Swapping residues in an antibody against the Emiliania huxleyi J domain-containing protein

Target, a J domain-containing protein from Emiliania huxleyi, numbered from its first residue: YYDMMEVAPTAPYAEIKKGYKRMSLKVHPDKVMERADVDEDEASEAFRALKAAYDVLNDSQLRDVYDKFG

Starting antibody, heavy chain (H:) and light chain (L:), each numbered from its own first residue: VH: EVQLQQSGAELVKPGASVKLSCTASGFTLSDGFVHWVKQRPEQGLEWIGRIVPRKGKTRYDPKFQGKATITADTSSNSAYLQVSSLTSEDTAVYYCARENPLSPDENYWGQGTSVTVSS VL: DIQMTQTTSSLSASLGDRVTISCRASQDIQIFLNWYQQKPDGTVKLLIYYTDDLKSGVPSRFSGSGSGTDYSLTISNLEQEDVATYFCQQSLSPPYTFGGGTKLEIK

A model of the two together, with the target as the first chain:
């Protein structure tokens, strides 16, 4: 999950949020100009995966569980 | 100086069409998106659609599909909104707005164009 | 379509006050929320993008917050120039819908 946002595993929540915003721009199916020929299902899948990772890392309880068990 | 300059006010008859323009200066329109937004008198803002000027690719709110047509001409650094089959419901101020998804701080709105549909 | 609701259509406050304008989405918009200011002359400007990122040139007395479905704009130390209507807009998925607006007046 940390790799998906290009942040350190020790990153504070503010850096995780910035990483999420930055990476969302790269995979958002409607906002990426360079990806005009992108498979919409692949882009949507990547975007959903990024959101799922953010939901875990932005929640202190879910993040602690993730750090212990993967 | 960076701006979006919109065409002048329009007084048009029901059943006609109107084509509004939005011209960028101080930046290249093809480096982003152009959105069109409708505001009826004393009402809120309504997203019509957007174009990617570099690719000519559009997306519309379904409510405006077939009513509105968005085009761009990168050689004139301009985008256009055509509204067809005009009715009193189309009387509004129409705004264009630039978005750059890679640099969200680069957001600019035109001054708006008033369209009045009267018989 | 994602519906955006601003339940307060107008509010009145004094110079120097702190006000908060609320915006609610009908579904999770994942922090993809913009705030706009429309001056009485019709001029529209972006204030805040992605919930809490301040557009350059916007005074630091403006701030945004929220997540999921609930978002807010806070204006500290109100000035006369803040007389405007404030709109939220979700930027997650088209159609990129706006809230109904909140008109701010200085009494």
């Amino acid at each position: 999950y940390y790799d998906m946002m290009e942040v350190a595993p020790t990153a504070p929540y503010a850096e995780i949020k910035k990483g999420y915003k930055r990476m969302s721009l790269k995979v958002h199916p409607d906002k990426v100009m360079e990806r005009a020929d992108v498979d919409e299902d692949e882009a949507s899948e990547a975007f959903r995966a990024l959101k799922a990772a953010y939901d875990v890392l932005n929640d202190s309880q879910l993040r602690d569980v993730y750090d212990k068990f993967g | 100086e960076v701006q979006l300059q919109q065409s002048g006010a329009e007084l048009v008859k029901p059943g006609a069409s109107v084509k509004l323009s939005c011209t960028a200066s101080g930046f290249t329109l093809s480096d982003g998106f152009v959105h069109w937004v409708k505001q009826r008198p004393e009402q809120g803002l309504e997203w019509i659609g957007r174009i990617v000027p570099r690719k000519g690719k559009t997306r519309y709110d379904p409510k405006f599909q077939g009513k509105a047509t968005i085009t761009a001409d990168t050689s004139s650094n301009s985008a256009y909104l055509q509204v067809s089959s005009l009715t009193s419901e189309d009387t509004a101020v129409y705004y264009c707005a630039r978005e750059n998804p890679l640099s969200p701080d680069e957001n600019y709105w035109g001054q708006g164009t008033s369209v009045t549909v009267s018989s | 379509d994602i519906q955006m609701t601003q339940t307060t259509s107008s509010l009145s406050a004094s110079l120097g006050d702190r006000v908060t304008i609320s915006c609610r989405a009908s579904q999770d918009i994942q922090i993809f929320l913009n705030w706009y200011q429309q001056k009485p002359d019709g001029t529209v400007k972006l204030l805040i993008y992605y919930t809490d990122d301040l557009k350059s040139g916007v005074p630091s007395r403006f701030s945004g917050s929220g997540s999921g479905t609930d978002y807010s704009l806070t204006i500290s130390n109100l000035e006369q120039e803040d007389v405007a209507t404030y709109f939220c807009q979700q930027s997650l998925s088209p159609p990129y819908t706006f809230g109904g607006g909140t008109k701010l007046e200085i009494k």

The structures here are computer models, and every effect on binding is a prediction read from those modelled interfaces, not a measurement.

Round one makes three swaps in the starting antibody: glycine in place of H:Arg50, lysine in place of H:Arg59 and valine in place of L:Leu92. Is this combination a gain-of-affinity change?
Result: No, predicted affinity falls by a wide margin, and the start remains the running best. In the start, H:Arg50 (CDR-H2) forms a salt bridge with the target's Asp30, and H:Arg59 (CDR-H2) bridges to the target's Asp30 and Glu40. L:Leu92 (CDR-L3) packs against the target's Phe47, while its backbone hydrogen-bonds to the target's His28. The model can't place the new version reliably, so there are no new contacts to compare. Glycine has no charge to offer Asp30, which probably hurts, but the three swaps can't be separated.

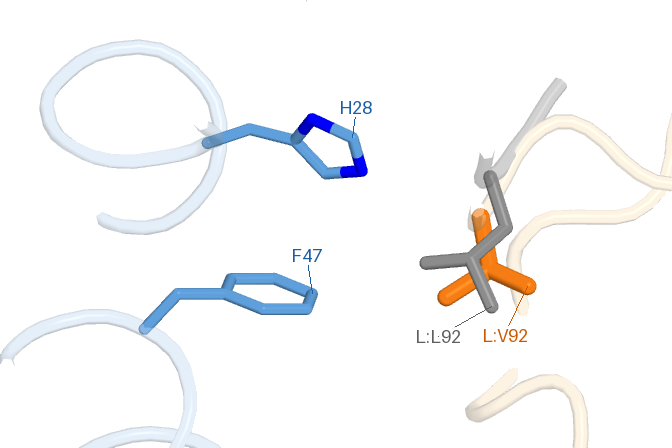
Valine in place of L:Leu92, with the target's His28 and Phe47; the old side chain is gray, the new one orange and the target's residues blue. Each close-up shows one of several predicted models, with close polar atoms joined by dashes; some don't hold up in repeat predictions, and the text doesn't count them.

Next, on the starting antibody: say what phenylalanine in place of L:Ile31 does to the interaction with the target.
Result: It tightens the predicted interaction, and this swap is carried forward into a new running best. L:Ile31 (CDR-L1) packs on the target's Lys17, Tyr20 and Lys21. L:Phe31 keeps all three and reaches the target's Tyr54 as well, while its neighbor L:Phe32 picks up packing on the target's Lys31. The likely reason is size: a larger, aromatic side chain can cover more of this partly aromatic patch.

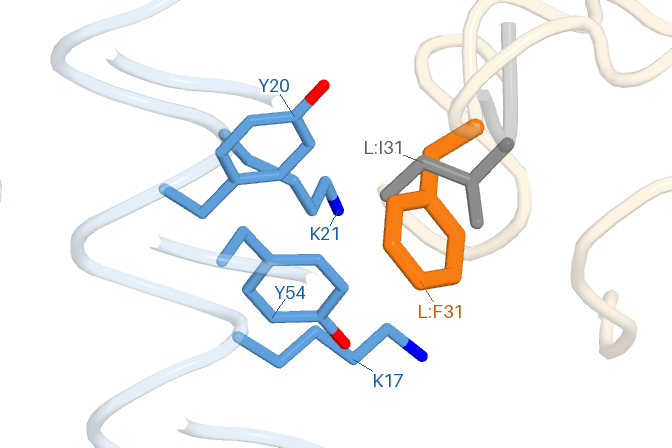
Phenylalanine in place of L:Ile31, with the target's Lys17, Tyr20, Lys21 and Tyr54.

Now a pair. Evaluate isoleucine in place of H:Phe33 together with asparagine in place of L:Asp52: better binder, worse binder, or equivalent?
Result: Worse binder, by prediction, so the running best stands. H:Phe33 (CDR-H1) packs on the target's Asp30, Lys31 and Glu34; isoleucine keeps only Lys31. L:Asp52 (CDR-L2) has salt bridges with the target's Lys17 and Lys21; asparagine manages a hydrogen bond to Lys21 alone. Asparagine is neutral, so a weaker pull on the lysines is a fair inference. The smaller side chain at H:33 may matter too, and this round can't say which counts more.

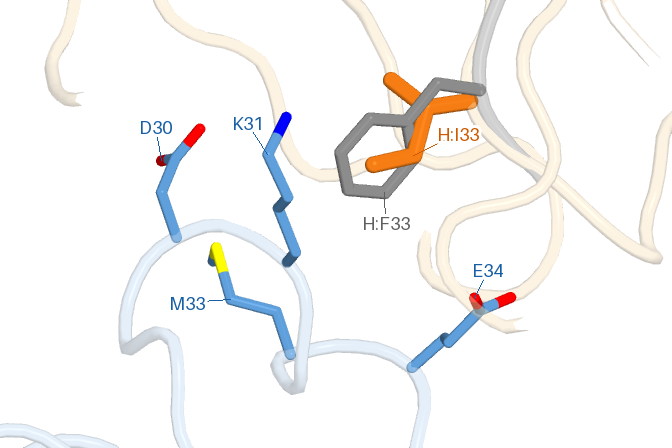
Isoleucine in place of H:Phe33, with the target's Asp30, Lys31, Met33 and Glu34.

A single swap in CDR-H2: does the variant with glutamine in place of H:Lys55 lose affinity for the target?
Result: No, predicted affinity is about the same, and the running best keeps its lysine. The H:Lys55 side chain hydrogen-bonds to the backbone of the target's Met33 and Arg35 and packs on Met33 and Glu34. Glutamine holds on to just the hydrogen bond to Met33's backbone. Glutamine is polar too, and perhaps that one bond is enough; the contacts lost here seem to be worth little.

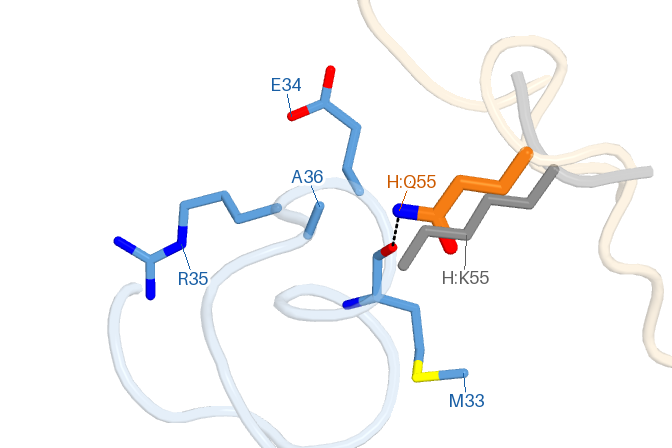
Glutamine in place of H:Lys55, with the target's Met33, Glu34, Arg35 and Ala36.

Three at once: what's the verdict on phenylalanine in place of H:Val52, threonine in place of H:Pro101 and tyrosine in place of L:Asp53?
Result: Neutral. Predicted binding is about unchanged, and none of the three is carried forward. In CDR-H2, H:Phe52 packs on the target's Met33 and Glu34, just as valine does. In CDR-H3, H:Pro101 packs on the target's Lys31, whereas threonine hydrogen-bonds to Glu34. In CDR-L2, L:Asp53 gives up its salt bridge with the target's Lys21, and tyrosine packs on Leu25 instead. H:Arg59 also loses its bridge to Asp30. Gains and losses may simply offset each other, though the round can't show which swap helps or hurts.

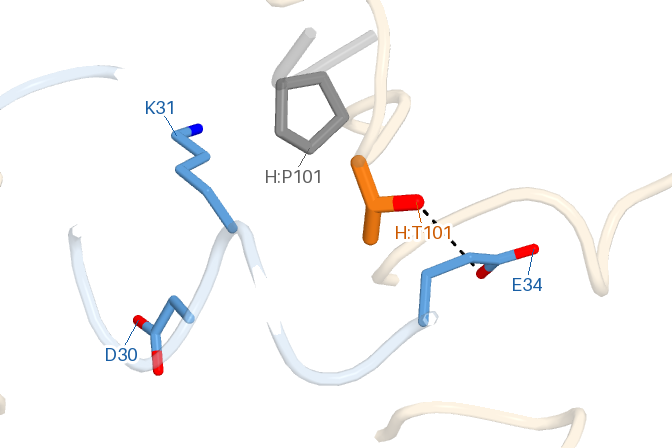
Threonine in place of H:Pro101, with the target's Asp30, Lys31 and Glu34.

Quick question about that same light-chain position: does isoleucine in place of L:Asp53, on its own, make the binder bind the target better?
Result: No, it is predicted to bind worse, and aspartate stays in the running best. L:Asp53 forms a salt bridge with the target's Lys21, but isoleucine finds no lasting contact with the target. The backbone hydrogen bond from nearby L:Tyr50 to Lys21 goes as well. An uncharged, greasy side chain has little to offer a lysine, which is the probable reason.

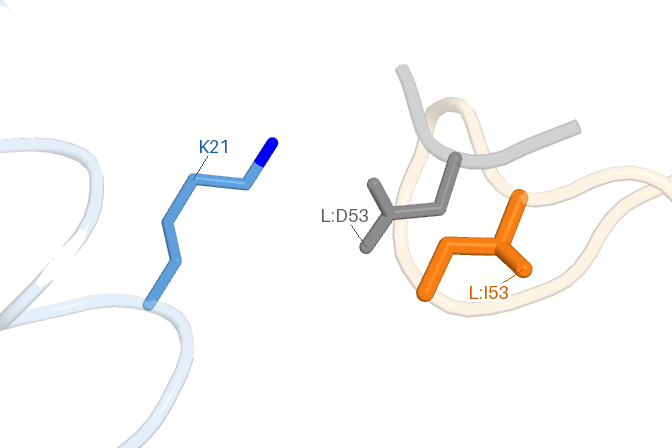
Isoleucine in place of L:Asp53, with the target's Lys21.

Over to the heavy chain. Is the set of isoleucine in place of H:Lys57, serine in place of H:Asn100 and alanine in place of H:Pro101 a gain-of-affinity change?
Result: Yes, predicted affinity improves, and all three swaps join the running best. H:Lys57 (CDR-H2) packs on the target's Met33, which isoleucine only grazes. In CDR-H3, H:Asn100 has no steady contact, but serine hydrogen-bonds to the target's Glu34. H:Ala101 keeps proline's packing on Lys31, and its backbone adds a hydrogen bond to Glu34. The new polar contacts with Glu34 plausibly help, but credit belongs to the set, not to any one member.

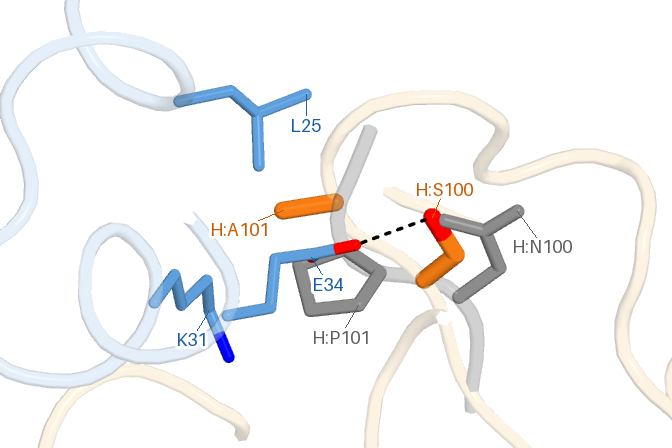
Alanine in place of H:Pro101 and serine in place of H:Asn100, with the target's Leu25, Lys31 and Glu34.

Say what this next trio does to the interaction: lysine in place of H:Arg59, arginine in place of H:Ala101 and aspartate in place of L:Ser91.
Result: It loosens the predicted interaction badly, and the running best is kept. H:Lys59 still has the salt bridge with the target's Asp30 that arginine makes. L:Asp91 (CDR-L3) keeps serine's backbone hydrogen bond to the target's Lys31 and adds a salt bridge to it. H:Arg101, however, puts a positive charge close to that same lysine and loses alanine's backbone hydrogen bond to Glu34. Repulsion between like charges may contribute, yet the contacts don't fully explain so large a drop.

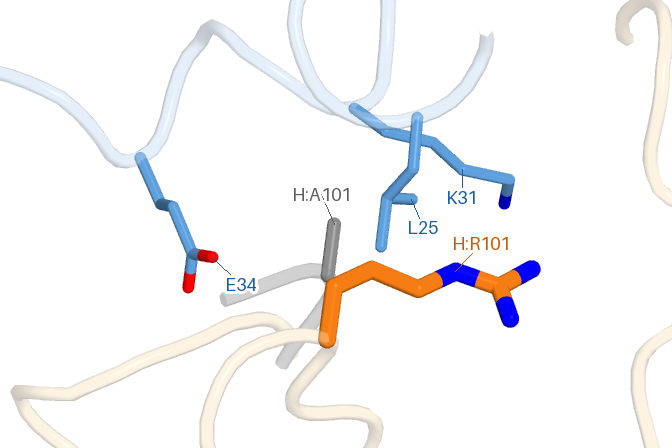
Arginine in place of H:Ala101, with the target's Leu25, Lys31 and Glu34.

Evaluate tryptophan in place of L:Tyr50 in CDR-L2: better binder, worse binder, or equivalent?
Result: Worse binder, by prediction, so tyrosine stays in the running best. Both residues pack on the target's Lys21 and Leu25 and keep a backbone hydrogen bond to Lys21. Tryptophan loses the tyrosine side chain's hydrogen bonds to Ser24 and to the backbone of Lys21. Across the interface, H:Ser100 loses its hydrogen bond to Glu34 and H:Ala101 its packing on Lys31. Tryptophan's extra bulk may suit this spot poorly, but the contacts alone don't settle it.

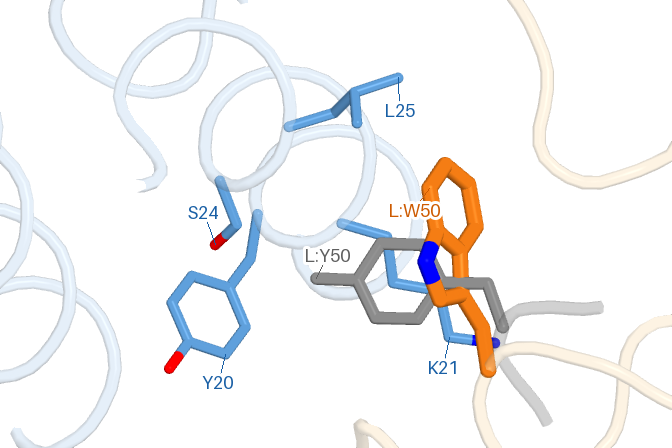
Tryptophan in place of L:Tyr50, with the target's Tyr20, Lys21, Ser24 and Leu25.

Does the variant with histidine in place of H:Gly32, asparagine in place of H:Ser100 and tyrosine in place of H:Pro104 lose affinity for the target?
Result: Yes, some affinity is predicted to be lost, and the running best is unchanged. At H:32 (CDR-H1), glycine and histidine alike merely brush the target's Glu34. In CDR-H3, H:Asn100 lacks serine's hydrogen bond to Glu34, and the backbone bond from H:Ala101 to Glu34 disappears too. H:Tyr104 does gain a hydrogen bond to the target's Lys31, where proline only skims Leu25. Weaker polar contact with Glu34 may explain the drop, though the swaps remain tangled together.

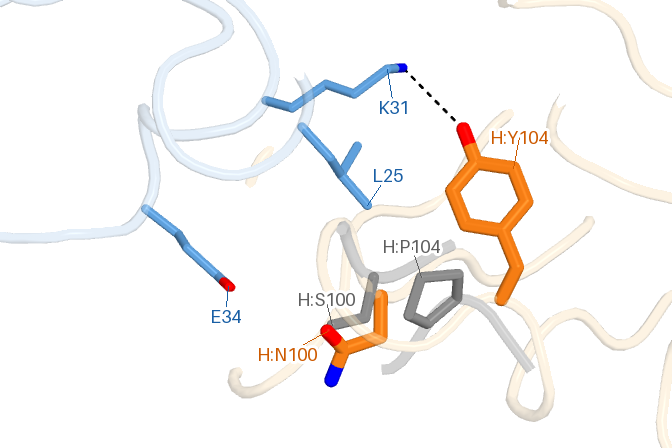
Tyrosine in place of H:Pro104 and asparagine in place of H:Ser100, with the target's Leu25, Lys31 and Glu34.

Back to CDR-H1: what's the verdict on tyrosine in place of H:Phe33?
Result: Unfavourable, with weaker predicted binding, so phenylalanine stays in the running best. H:Phe33 packs on the target's Lys31 and Glu34. Tyrosine packs more widely, on Asp30, Lys31, Met33 and Glu34, and its side chain hydrogen-bonds to the backbone across Asp30 to Met33. Against that, H:Arg59 loses its salt bridge with Asp30. That loss may be part of the answer, but on contacts alone this result is hard to explain.

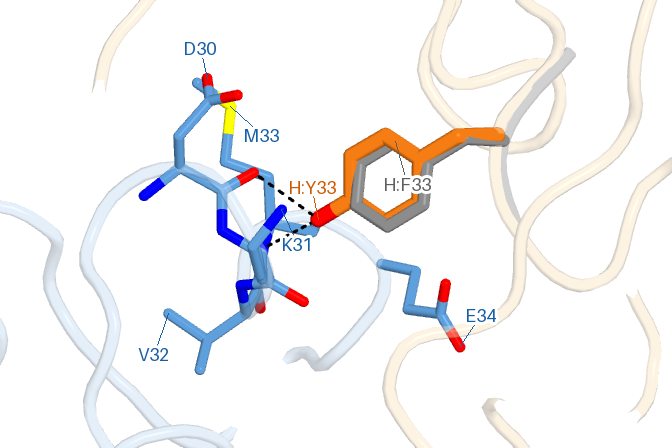
Tyrosine in place of H:Phe33, with the target's Asp30, Lys31, Val32, Met33 and Glu34.

A quick question on a pair: do arginine in place of H:Ser100 and tyrosine in place of L:Phe32 make the binder bind the target better?
Result: Yes, predicted binding goes up, and both swaps enter the new running best. H:Ser100 hydrogen-bonds to the target's Glu34; arginine makes a salt bridge with it. L:Phe32 (CDR-L1) packs on the target's Ser24, His28, Lys31 and Phe47. Tyrosine keeps most of that packing and adds side-chain hydrogen bonds to Ser24 and to the backbone of Ser24 and Leu25. Opposite charges at Glu34 and an added hydroxyl near Ser24 both look useful, but the pair shares the credit.

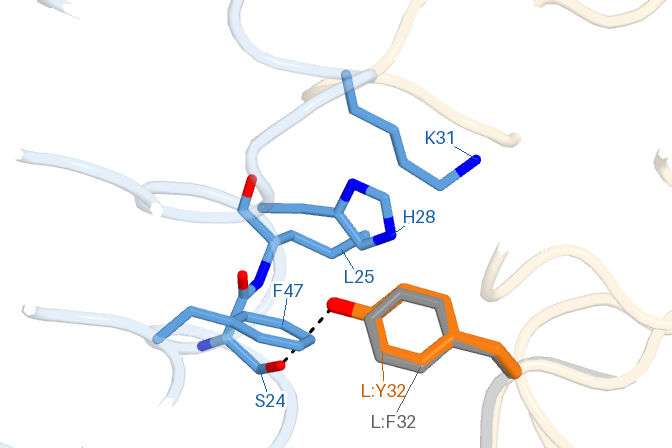
Tyrosine in place of L:Phe32, with the target's Ser24, Leu25, His28, Lys31 and Phe47.

Is tyrosine in place of L:Phe31 a gain-of-affinity substitution?
Result: No, predicted affinity is about unchanged, and phenylalanine stays. Both side chains pack on the target's Lys17, Tyr20, Lys21 and Tyr54, and tyrosine adds a hydrogen bond to Tyr54. The shared aromatic packing probably does most of the work here, with the extra bond adding little.

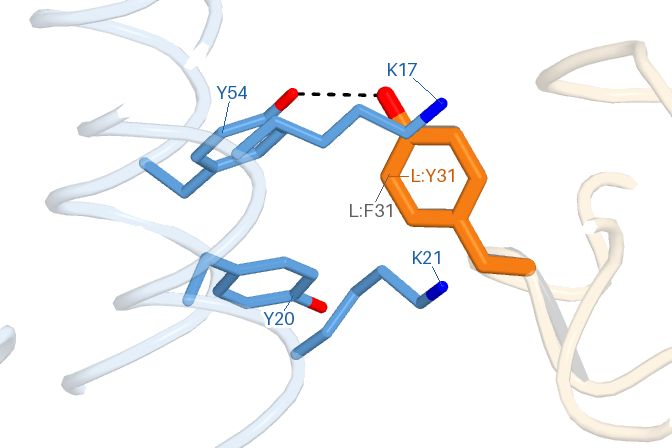
Tyrosine in place of L:Phe31, with the target's Lys17, Tyr20, Lys21 and Tyr54.

Say what phenylalanine in place of L:Tyr50 does to the interaction with the target.
Result: Nothing notable; the interaction is predicted to hold, and the running best keeps tyrosine. Phenylalanine retains the packing on the target's Lys21 and Leu25 and the backbone hydrogen bond to Lys21. It loses the side-chain hydrogen bonds to Ser24 and Lys21's backbone, just as tryptophan does. Since phenylalanine holds its ground, losing those bonds can't by itself account for tryptophan's poorer showing. An aromatic ring of this size appears to be enough.

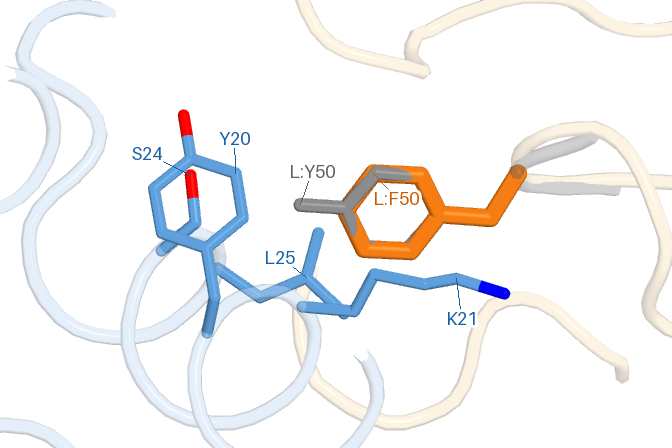
Phenylalanine in place of L:Tyr50, with the target's Tyr20, Lys21, Ser24 and Leu25.

Evaluate tyrosine in place of L:Asp52: better binder, worse binder, or equivalent?
Result: Much worse binder, by prediction, and the running best stands. L:Asp52 has salt bridges with the target's Lys17 and Lys21; tyrosine makes no steady contact with the target. L:Phe31 also loses its packing on Lys17, and L:Tyr50 its backbone hydrogen bond to Lys21. Removing a negative charge that faces two lysines is the likely cause.

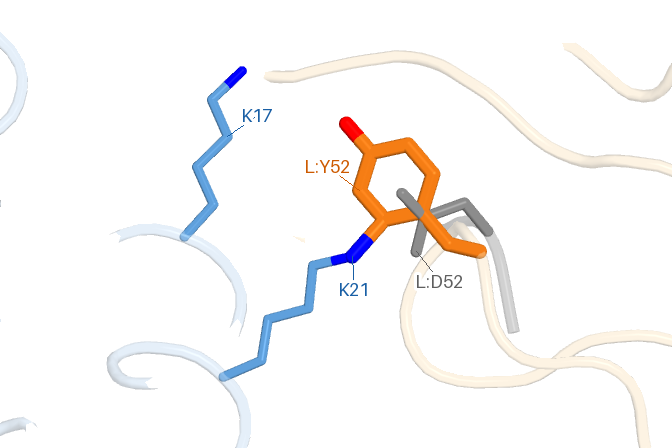
Tyrosine in place of L:Asp52, with the target's Lys17 and Lys21.

The overall best is therefore the antibody with phenylalanine at L:31, tyrosine at L:32, isoleucine at H:57, arginine at H:100 and alanine at H:101. It is predicted to bind far better than the start, though the model is only moderately confident of its interface.

Best antibody, heavy chain then light chain: VH: EVQLQQSGAELVKPGASVKLSCTASGFTLSDGFVHWVKQRPEQGLEWIGRIVPRKGITRYDPKFQGKATITADTSSNSAYLQVSSLTSEDTAVYYCARERALSPDENYWGQGTSVTVSS VL: DIQMTQTTSSLSASLGDRVTISCRASQDIQFYLNWYQQKPDGTVKLLIYYTDDLKSGVPSRFSGSGSGTDYSLTISNLEQEDVATYFCQQSLSPPYTFGGGTKLEIK

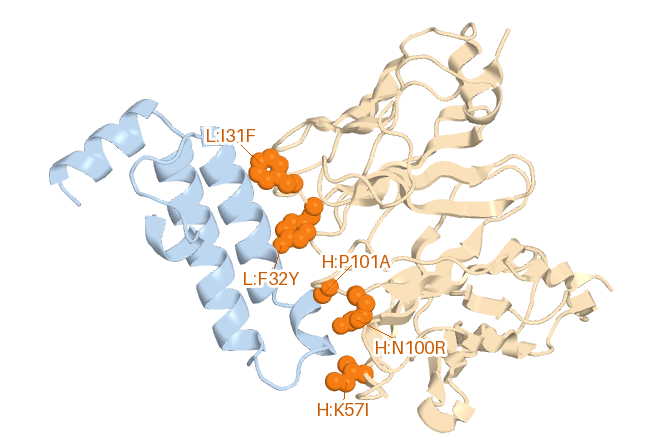
The whole final complex, with the target pale blue, the binder pale orange and the side chains that differ from the start shown as orange spheres.

So what does this target want from a binder? The predictions favor negative charge in CDR-L2 facing the target's Lys17 and Lys21. Keep aspartate at L:52, where tyrosine alone costs a great deal, and at L:53, where isoleucine alone hurts; tyrosine at L:53 is tolerated only within a neutral trio. They favor an aromatic side chain at L:31, either phenylalanine or tyrosine, and a tyrosine or phenylalanine at L:50, but not tryptophan. Phenylalanine suits H:33 better than tyrosine does, and isoleucine fares poorly there in a pair.

Other lessons carry more doubt because the swaps came in groups. Arginine at H:100, opposite Glu34, and tyrosine at L:32 do well together. Small alanine at H:101 belongs to a winning set, while arginine there, near Lys31, belongs to a badly losing one. Arginine at H:50 and H:59 matches the target's Asp30, and the groups that change them do badly, though lysine at H:59 can still make the bridge. H:55 looks forgiving. Above all, avoid giving up charges that pair with the target, and be wary of placing positive charge beside its lysines.